Student: The target is the CheY-P phosphatase CheC from Clostridiaceae: MNYKDLTELQLDALREIGNIGAGNAATALSQMIQKRIDMSVPQVDILTIEDIVSKIGSEEEMVIAVVLRVLGDAPGNVMFLLTMESGYRLLELLIGGKVEGELNEYQLSAFQEIGNILTGAYLNSLVKLTGLTMISSVPAVSNDMLYPLMTTAFIESGQYDEYILSIDAKFLEGDKHIDGHFFYIPRPGSLEKLMERLGLM

The starting design is a 77-residue minibinder: RDLPFDFSFDFSKDPEVALEWVEDFTNFLGGDDPEFVDEFSDELDELEELAKSGDKTKFFKALLKIPKKLFRAYRKR

Backbone model:
Amino acid sequence: MNYKDLTELQLDALREIGNIGAGNAATALSQMIQKRIDMSVPQVDILTIEDIVSKIGSEEEMVIAVVLRVLGDAPGNVMFLLTMESGYRLLELLIGGKVEGELNEYQLSAFQEIGNILTGAYLNSLVKLTGLTMISSVPAVSNDMLYPLMTTAFIESGQYDEYILSIDAKFLEGDKHIDGHFFYIPRPGSLEKLMERLGLM
Amino acid sequence: RDLPFDFSFDFSKDPEVALEWVEDFTNFLGGDDPEFVDEFSDELDELEELAKSGDKTKFFKALLKIPKKLFRAYRKR
Repeated sequence: MNYKDLTELQLDALREIGNIGAGNAATALSQMIQKRIDMSVPQVDILTIEDIVSKIGSEEEMVIAVVLRVLGDAPGNVMFLLTMESGYRLLELLIGGKVEGELNEYQLSAFQEIGNILTGAYLNSLVKLTGLTMISSVPAVSNDMLYPLMTTAFIESGQYDEYILSIDAKFLEGDKHIDGHFFYIPRPGSLEKLMERLGLM
Repeated sequence: RDLPFDFSFDFSKDPEVALEWVEDFTNFLGGDDPEFVDEFSDELDELEELAKSGDKTKFFKALLKIPKKLFRAYRKR
């Protein structure tokens, strides 16, 4: 199934999974930082790597990436990306005080936990709605150039047409916005299996 | 059919590692067809020159195009 061939019903199902996952993620993050955190309604798109780079920044843009594999019935990759500016803001909400300069190992491990929480919420909504087994690997955290990270994720996924399923969400604390970018890169066959299960509901 | 690579390495630190991977991936997809591999010799030569230049951005932009072209050529066969 080519991502461009998705029906409106299938896209609506993906948006609903995102909405449920976003709600669960916001609850978990709110408990973690002891402040009310809302997530926006996710925006689902089918994008090329060039489209994603333009959305996030530039080819040389330094980012914080949390990458993990999804194993089981609908395998693929998940990547959670933040610009450095968004990363600093999120850390300041979590630990208090101002965050500047190079991130230390403790600060990077906070993003590993954040990515684990967000991915877990999203995957749990998929499992709940489909009944499929979907288990995430231990996340890897990287602070590196955007283009090499996207290239690695695309190649590892085995995608033939360079299209990535993009699910963007904003973290909202009061009137402050932090842009987090979620990419689900299903292996061939995984999306069809998900949509088949959702179409029966 | 097993793929010949492991994504545990860091491409952004060493373009020559990424070049070696692309050469291995090209050979994996080509199998016993030397014309398949030769079809991409110009692209691989460009990557080698870019790796020597030290311009990481140009190198990785060129690198991104290679897997797409390889998969397209592979599917046509």

Which site on the target are we looking at?

Tutor: It centres on a helical stretch from Tyr147 to Glu156. Around it lie strand residues such as Val67, Arg69 and Asp144, and loops bearing Glu59, Glu60, Tyr160 and Arg187. However believable they look, all the structures and binding effects here are computed, not measured.

Student: The first step is F60I+L64M, in the binder's third helix. What do Phe60 and Leu64 touch?

Tutor: The starting design has no reliable placement on the target, so we cannot say. The variant is predicted to bind more weakly. It is just as poorly placed, so contacts offer no explanation.

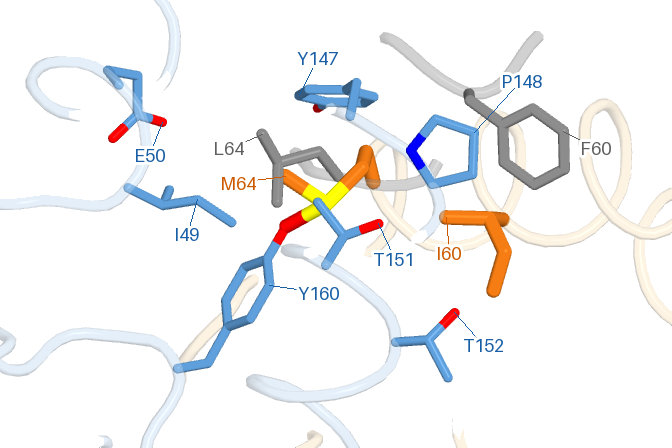
F60I+L64M near target Tyr147, Pro148 and Thr151, with old side chains gray, new ones orange and target residues blue. Dashes in these pictures mark polar contacts in a single prediction; the text follows the consensus of the predictions, so the two can differ.

Student: What about F7H+K61T, in the binder's opening loop and third helix?

Tutor: Neither Phe7 nor Lys61 has known partners, and the pair is inferior by the score. Its position remains uncertain too.

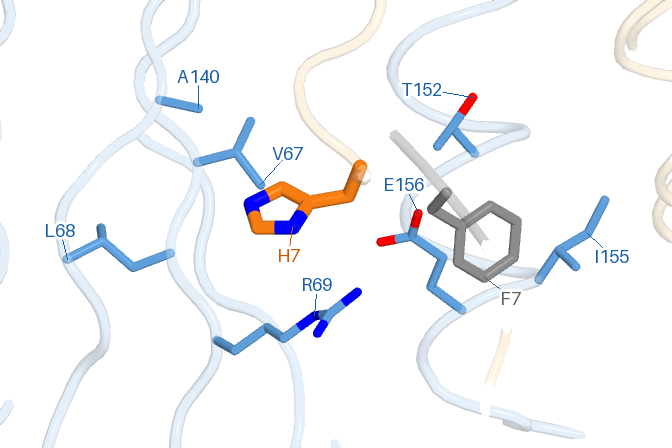
F7H near target Val67, Arg69 and Glu156.

Student: And W21F+L63K, in the first and third helices, again with no known contacts?

Tutor: Predicted binding is weaker. Shrinking an aromatic and replacing leucine with a charge could cost hydrophobic packing, but there is no dependable pose to check.

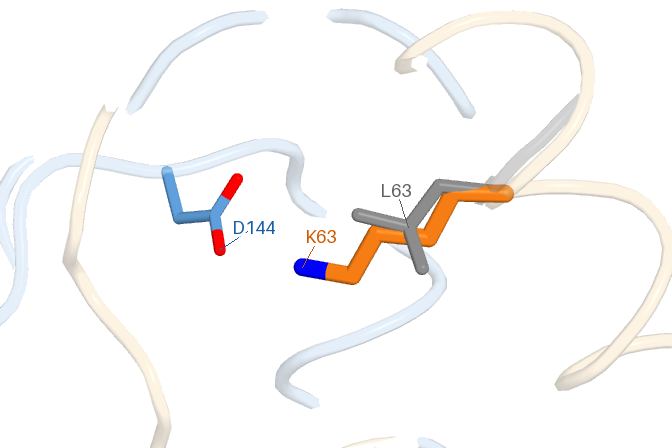
L63K near target Asp144, with the old binder overlaid on the new pose.

Student: F11Q+F60V replaces a loop phenylalanine and a helix phenylalanine, both without assigned partners.

Tutor: That is predicted to impair binding. The binder still finds no definite position, so the cause is unclear.

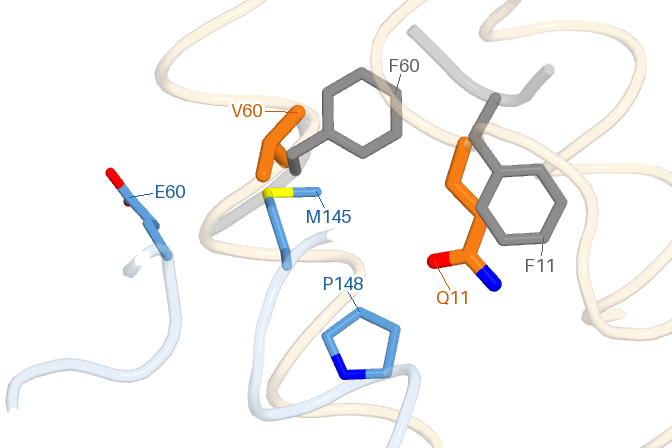
F11Q+F60V near target Glu60, Met145 and Pro148, with the old binder overlaid on the new pose.

Student: Then L50I+K68L+L70I+F71Y, the first in the second helix and the others in the third?

Tutor: Their original contacts are equally unknown. Predicted binding is about the same and the placement stays unresolved, so the starting design remains the baseline.

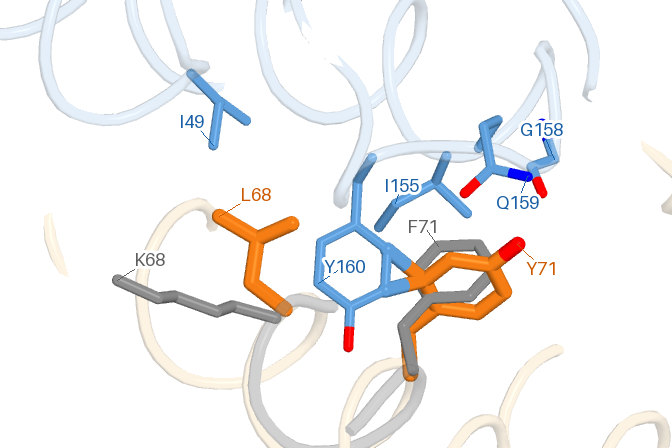
K68L+F71Y near target Ile155, Gly158 and Tyr160, with the old binder overlaid on the new pose.

Student: What does T57I do in the third helix?

Tutor: Thr57 has no established partner. The variant is predicted to bind far more tightly and becomes the baseline. There is now a credible pose, with Ile57 against the target's Glu59, Glu60 and Pro148. Exchanging a hydroxyl for more hydrocarbon probably suits the proline ring and the carbon stems of the glutamates.

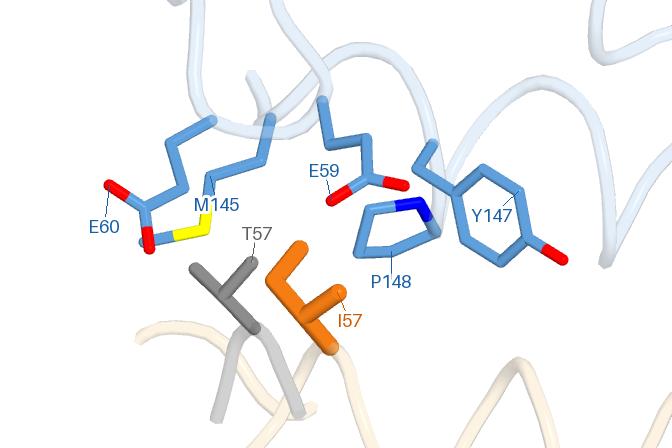
T57I beside target Glu59, Glu60 and Pro148.

Student: Next is D2E+K56R. Where do those residues start out?

Tutor: Asp2, in the loop, forms a salt bridge with target Arg187. Lys56, in the third helix, forms one with target Asp144 and rests on Pro148. The pair is superior by the score and is carried forward. Glu2 has no lasting contact, while Arg56 keeps both partners and adds target Met145. The binder's Phe9 and Ser12 also reach target Val67 and Thr152, respectively. Arginine's broad head may pack better while retaining the charge, though neither substitution is tested alone.

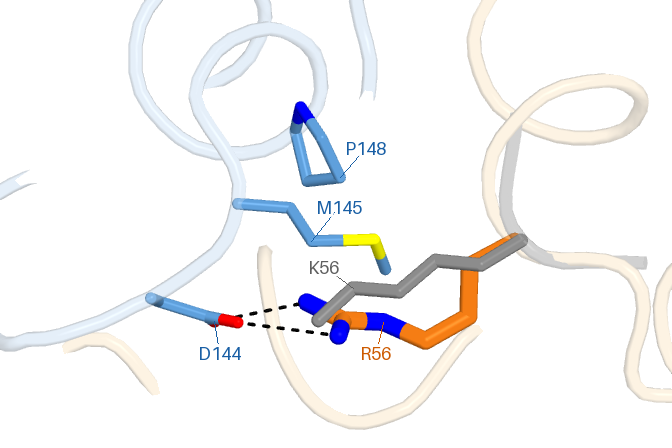
K56R beside target Asp144, Met145 and Pro148.

Student: And I57E+L63F, both in the third helix?

Tutor: Ile57 lies against target Glu59, Glu60, Met145 and Pro148, and Leu63 against target Ile155. Predicted binding is much weaker. The binder adopts a different pose, with Glu57 disengaged and Phe63 on target Met145 and Pro148. Repulsion from the target's glutamates is a plausible cause, but the bulkier Phe63 may contribute.

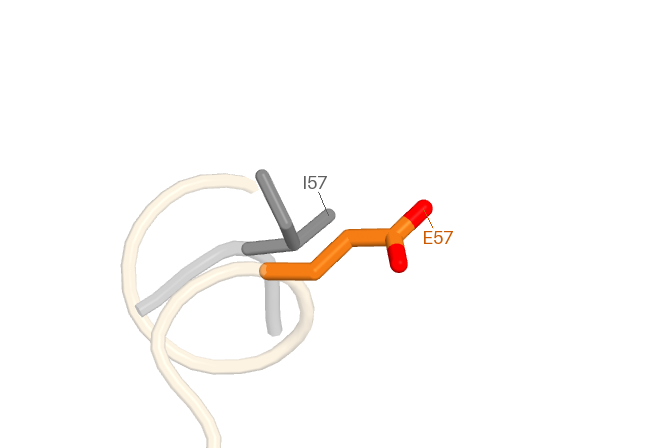
I57E, with the old binder overlaid on the new pose and no target residue near enough to draw.

Student: F5L+F7L+F11Y+F60I changes several phenylalanines together. What do they cover?

Tutor: In the loop, Phe5 touches target Glu156, Phe7 covers Val67, Thr152, Ala153 and Glu156, and Phe11 meets Thr152 and Ile155. Phe60 sits on the target's Tyr147, Pro148 and Thr151. The set is predicted to impair binding severely. The pose moves: Leu5 adds target Val67 and Asn77, and Ile60 keeps its partners, but Leu7 only grazes Ala140 and Ser142, and Tyr11 lets go. Poorer coverage of the target helix may be responsible.

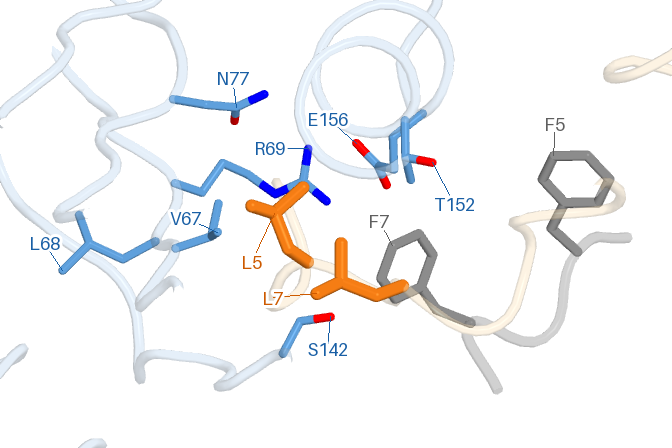
F5L+F7L near target Val67, Asn77 and Glu156, with the old binder overlaid on the new pose.

Student: How about F7E+F11N+K61R+F71Q?

Tutor: Phe7 and Phe11 have the contacts just described. In the third helix, Lys61 pairs with target Glu59 and leans on Tyr147, while Phe71 touches target Tyr160. This variant is predicted to bind more weakly. Arg61 and Gln71 retain those partners, but Glu7 and Asn11 hold nothing steadily, and the binder's Trp21 leaves target Ile155. The polar loop residues seem poorly suited to this largely nonpolar patch.

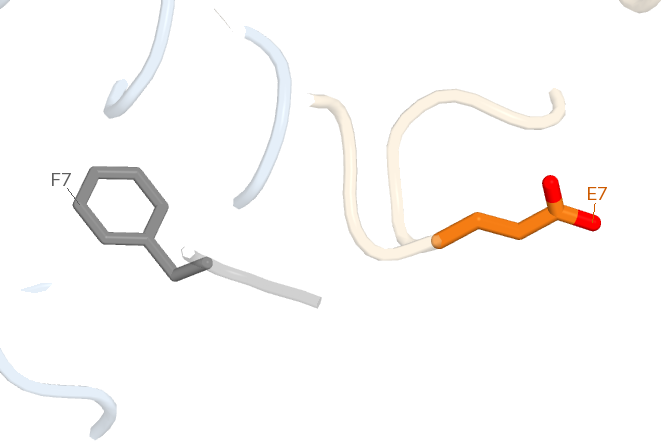
F7E, with the old binder overlaid on the new pose and no target residue within drawing range.

Student: What happens with F60I alone, replacing the ring on target Tyr147, Pro148 and Thr151?

Tutor: It is inferior by the score. Ile60 touches the same residues, yet the pose shifts, and the binder's Phe9 loses target Val67 and Ala140. A flat ring probably seats the helix better than a smaller, branched side chain. Keeping the same neighbours does not guarantee the same fit.

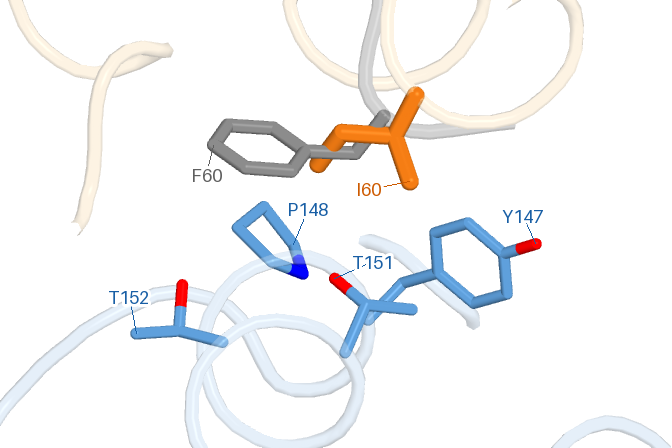
F60I beside target Tyr147, Pro148 and Thr151.

Student: And F5L+R56N?

Tutor: Phe5 rests on target Glu156, and Arg56 bridges to target Asp144 while touching Met145 and Pro148. Predicted binding is far weaker. Neither replacement keeps a steady contact, and the binder's Phe9 loses target Val67, Ala140 and Val141. Short, neutral asparagine cannot make the salt bridge, which probably matters, although the effect of Leu5 cannot be separated out.

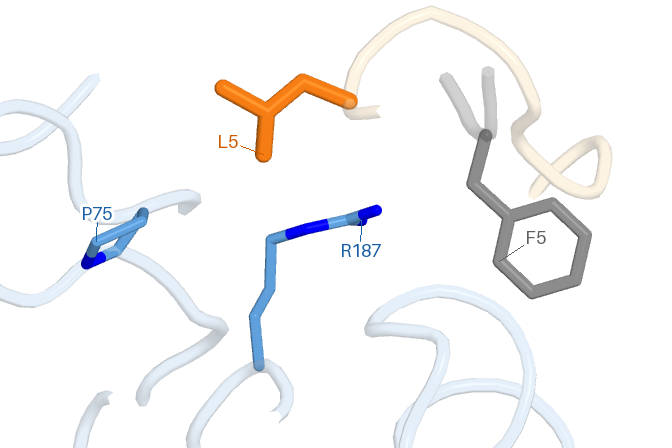
F5L near target Pro75 and Arg187, with the old binder overlaid on the new pose.

Student: F7Q+F9Y is entirely in the loop. What is there beforehand?

Tutor: Phe7 spans target Val67, Thr152, Ala153 and Glu156, and Phe9 lies on target Val67, Ala140, Val141, Ser142 and Leu149. The pair is predicted to impair binding. In a shifted pose, Gln7 just brushes target Ala140 and Tyr9 moves to Thr152. Added polarity may pull the loop off this hydrophobic surface.

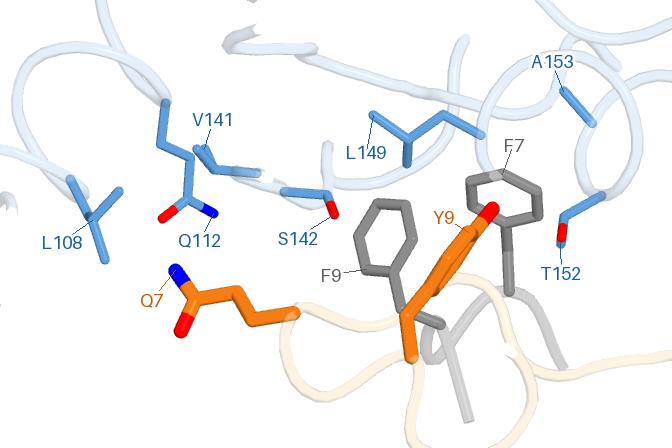
F7Q+F9Y near target Ser142, Leu149 and Thr152.

Student: What about S12N+F71M?

Tutor: Ser12, in the loop, touches target Pro148 and Thr152, and Phe71 touches target Tyr160. Predicted binding is essentially unchanged, so the baseline stays. Asn12 loses its hold, while Met71 still meets the tyrosine. This suggests that the serine contributes little and that methionine can stand in for the ring.

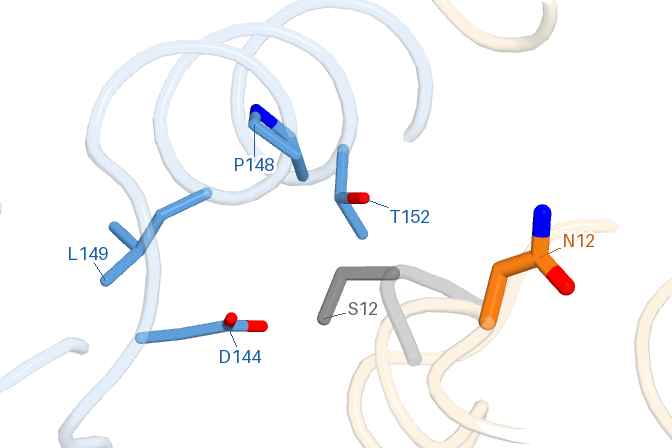
S12N near target Pro148 and Thr152.

Student: Then K13F, at a loop lysine that only grazes target Ser142 and Asp144?

Tutor: The variant is predicted to bind more weakly. Phe13 does settle on target Pro148, Leu149 and Thr152, but the binder's Phe7 loses target Val67, and its Phe9 loses Ala140 and Val141. The new ring apparently gains its place at its neighbours' expense.

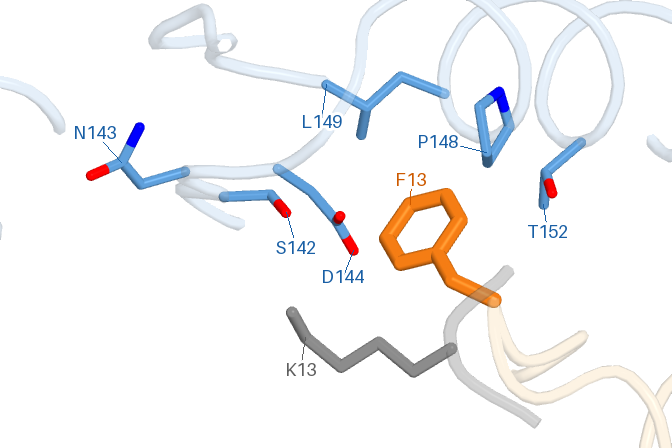
K13F near target Pro148, Leu149 and Thr152.

Student: How does F9W+A18Q fare?

Tutor: Phe9 covers the patch around target Val67, Ala140 and Leu149, while Ala18, in the first helix, has no regular partner. Predicted binding is stronger, making this the baseline. Trp9 spreads over target Val67, Leu68, Arg69, Asn77, Ala140 and Ala153, and Gln18 stays off the target. Target Arg69 also gains a salt bridge from the binder's Asp6 and a hydrogen bond from the Phe7 backbone, although Asp6 comes close to the like-charged target Glu156. The larger ring plausibly reorganizes the loop, but Gln18 could help indirectly.

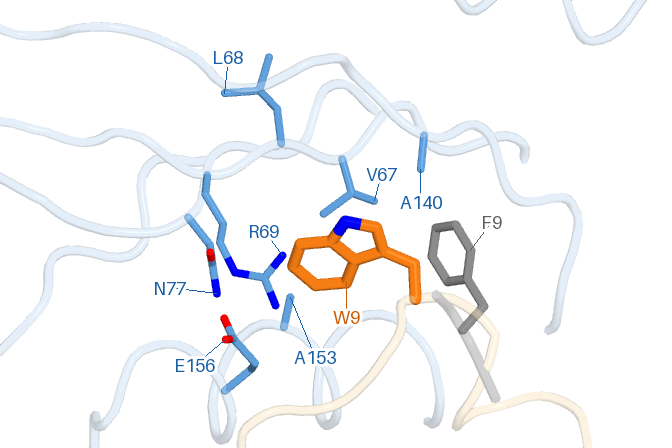
F9W beside target Val67, Arg69 and Ala140.

Student: And R1K+K13A+P67A+R75Y?

Tutor: In the loop, Arg1 has no steady partner and Lys13 now touches target Asp144. In the third helix, Pro67 meets target Ile155 and Arg75 is unengaged. The combination is predicted to improve binding and is kept. The pose shifts, with Lys1 grazing target Arg187, Ala13 on Pro148, Ala67 still on Ile155, and Tyr75 against Tyr160 and Pro188. The binder's Asp6 is also no longer close to target Glu156. Tyrosine may extend the interface, alanine may fit at 13 without crowding, and removing proline may steady the helix, but none can be credited individually.

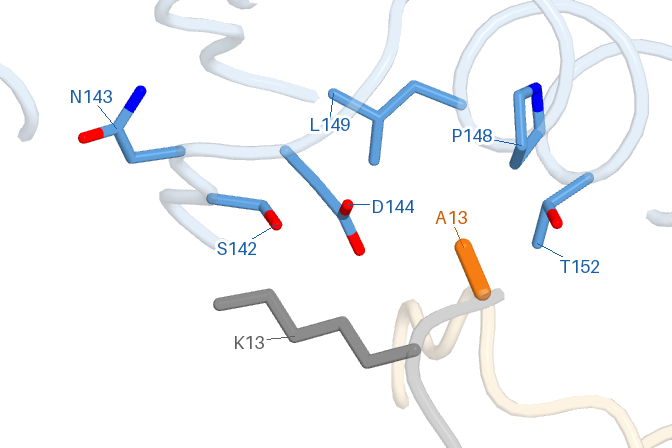
K13A near target Asp144 and Pro148.

Student: What does F7L+S12D do to the loop?

Tutor: Phe7 now rests only on target Glu156, and Ser12 has just a glancing contact with target Thr152. The pair is about level by the score and is not kept. Leu7 disengages, Asp12 still grazes the threonine, and the binder's Trp9 picks up target Ala153. Position 7 seems to matter less in this arrangement.

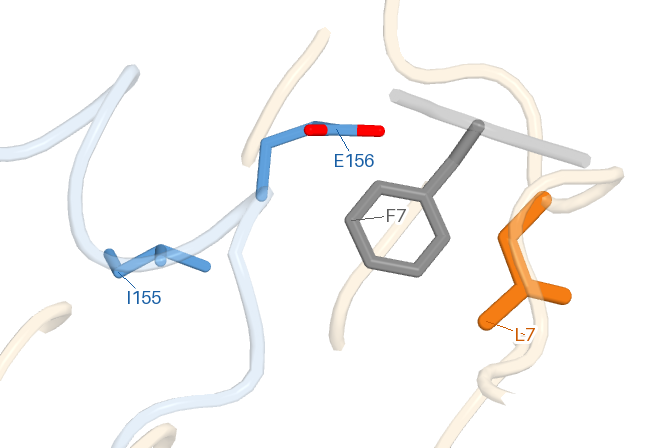
F7L near target Ile155 and Glu156.

Student: Which design comes out best overall?

Tutor: The one carrying R1K+D2E+F9W+K13A+A18Q+K56R+T57I+P67A+R75Y. It is predicted to bind far more tightly than the starting design, with a well-defined interface.

Its sequence is: KELPFDFSWDFSADPEVQLEWVEDFTNFLGGDDPEFVDEFSDELDELEELAKSGDRIKFFKALLKIAKKLFRAYYKR

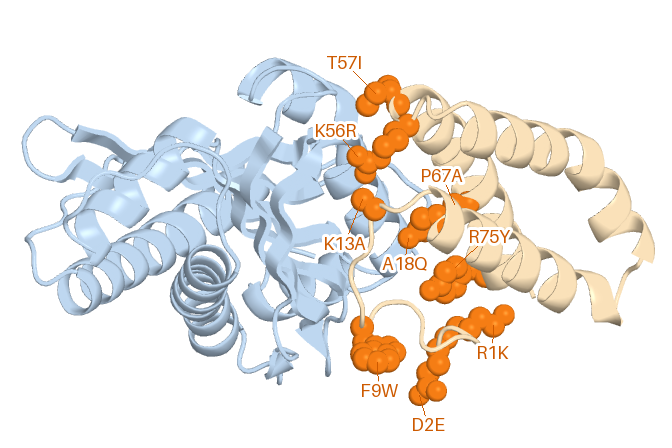
The whole final complex, with the target pale blue, the binder pale orange and side chains that differ from the start as orange spheres.

Student: So what does this target want from a binder?

Tutor: The predictions favor a helix with a hydrophobic face laid along the target's own helix. The clearest evidence is for nonpolar Ile57 and aromatic Phe60 around target Pro148, since each is tested by a lone substitution. The binder's Trp21, Leu63, Leu64 and Ala67 cover target Thr151, Phe154 and Ile155, and its Phe71 and Tyr75 meet target Tyr160, with methionine apparently tolerated at 71.

Long, positive side chains line that face: the binder's Arg56, Lys61, Lys68 and Arg72 pair with target Asp144, Glu59, Glu162 and Asp161, respectively. In the loop, the predictions favor Asp6 opposite target Arg69, hydrophobic Phe11 over target Val67 and Ala153, and a small residue at 13. Trp9 arrives with a predicted gain, though it is not among the steady contacts in the final model.

They argue against a smaller, branched residue at 60 and a bulky ring at 13. Less certainly, because these come in combinations, they disfavor an acid at 57, a short neutral residue at 56, and polar replacements for the loop's phenylalanines.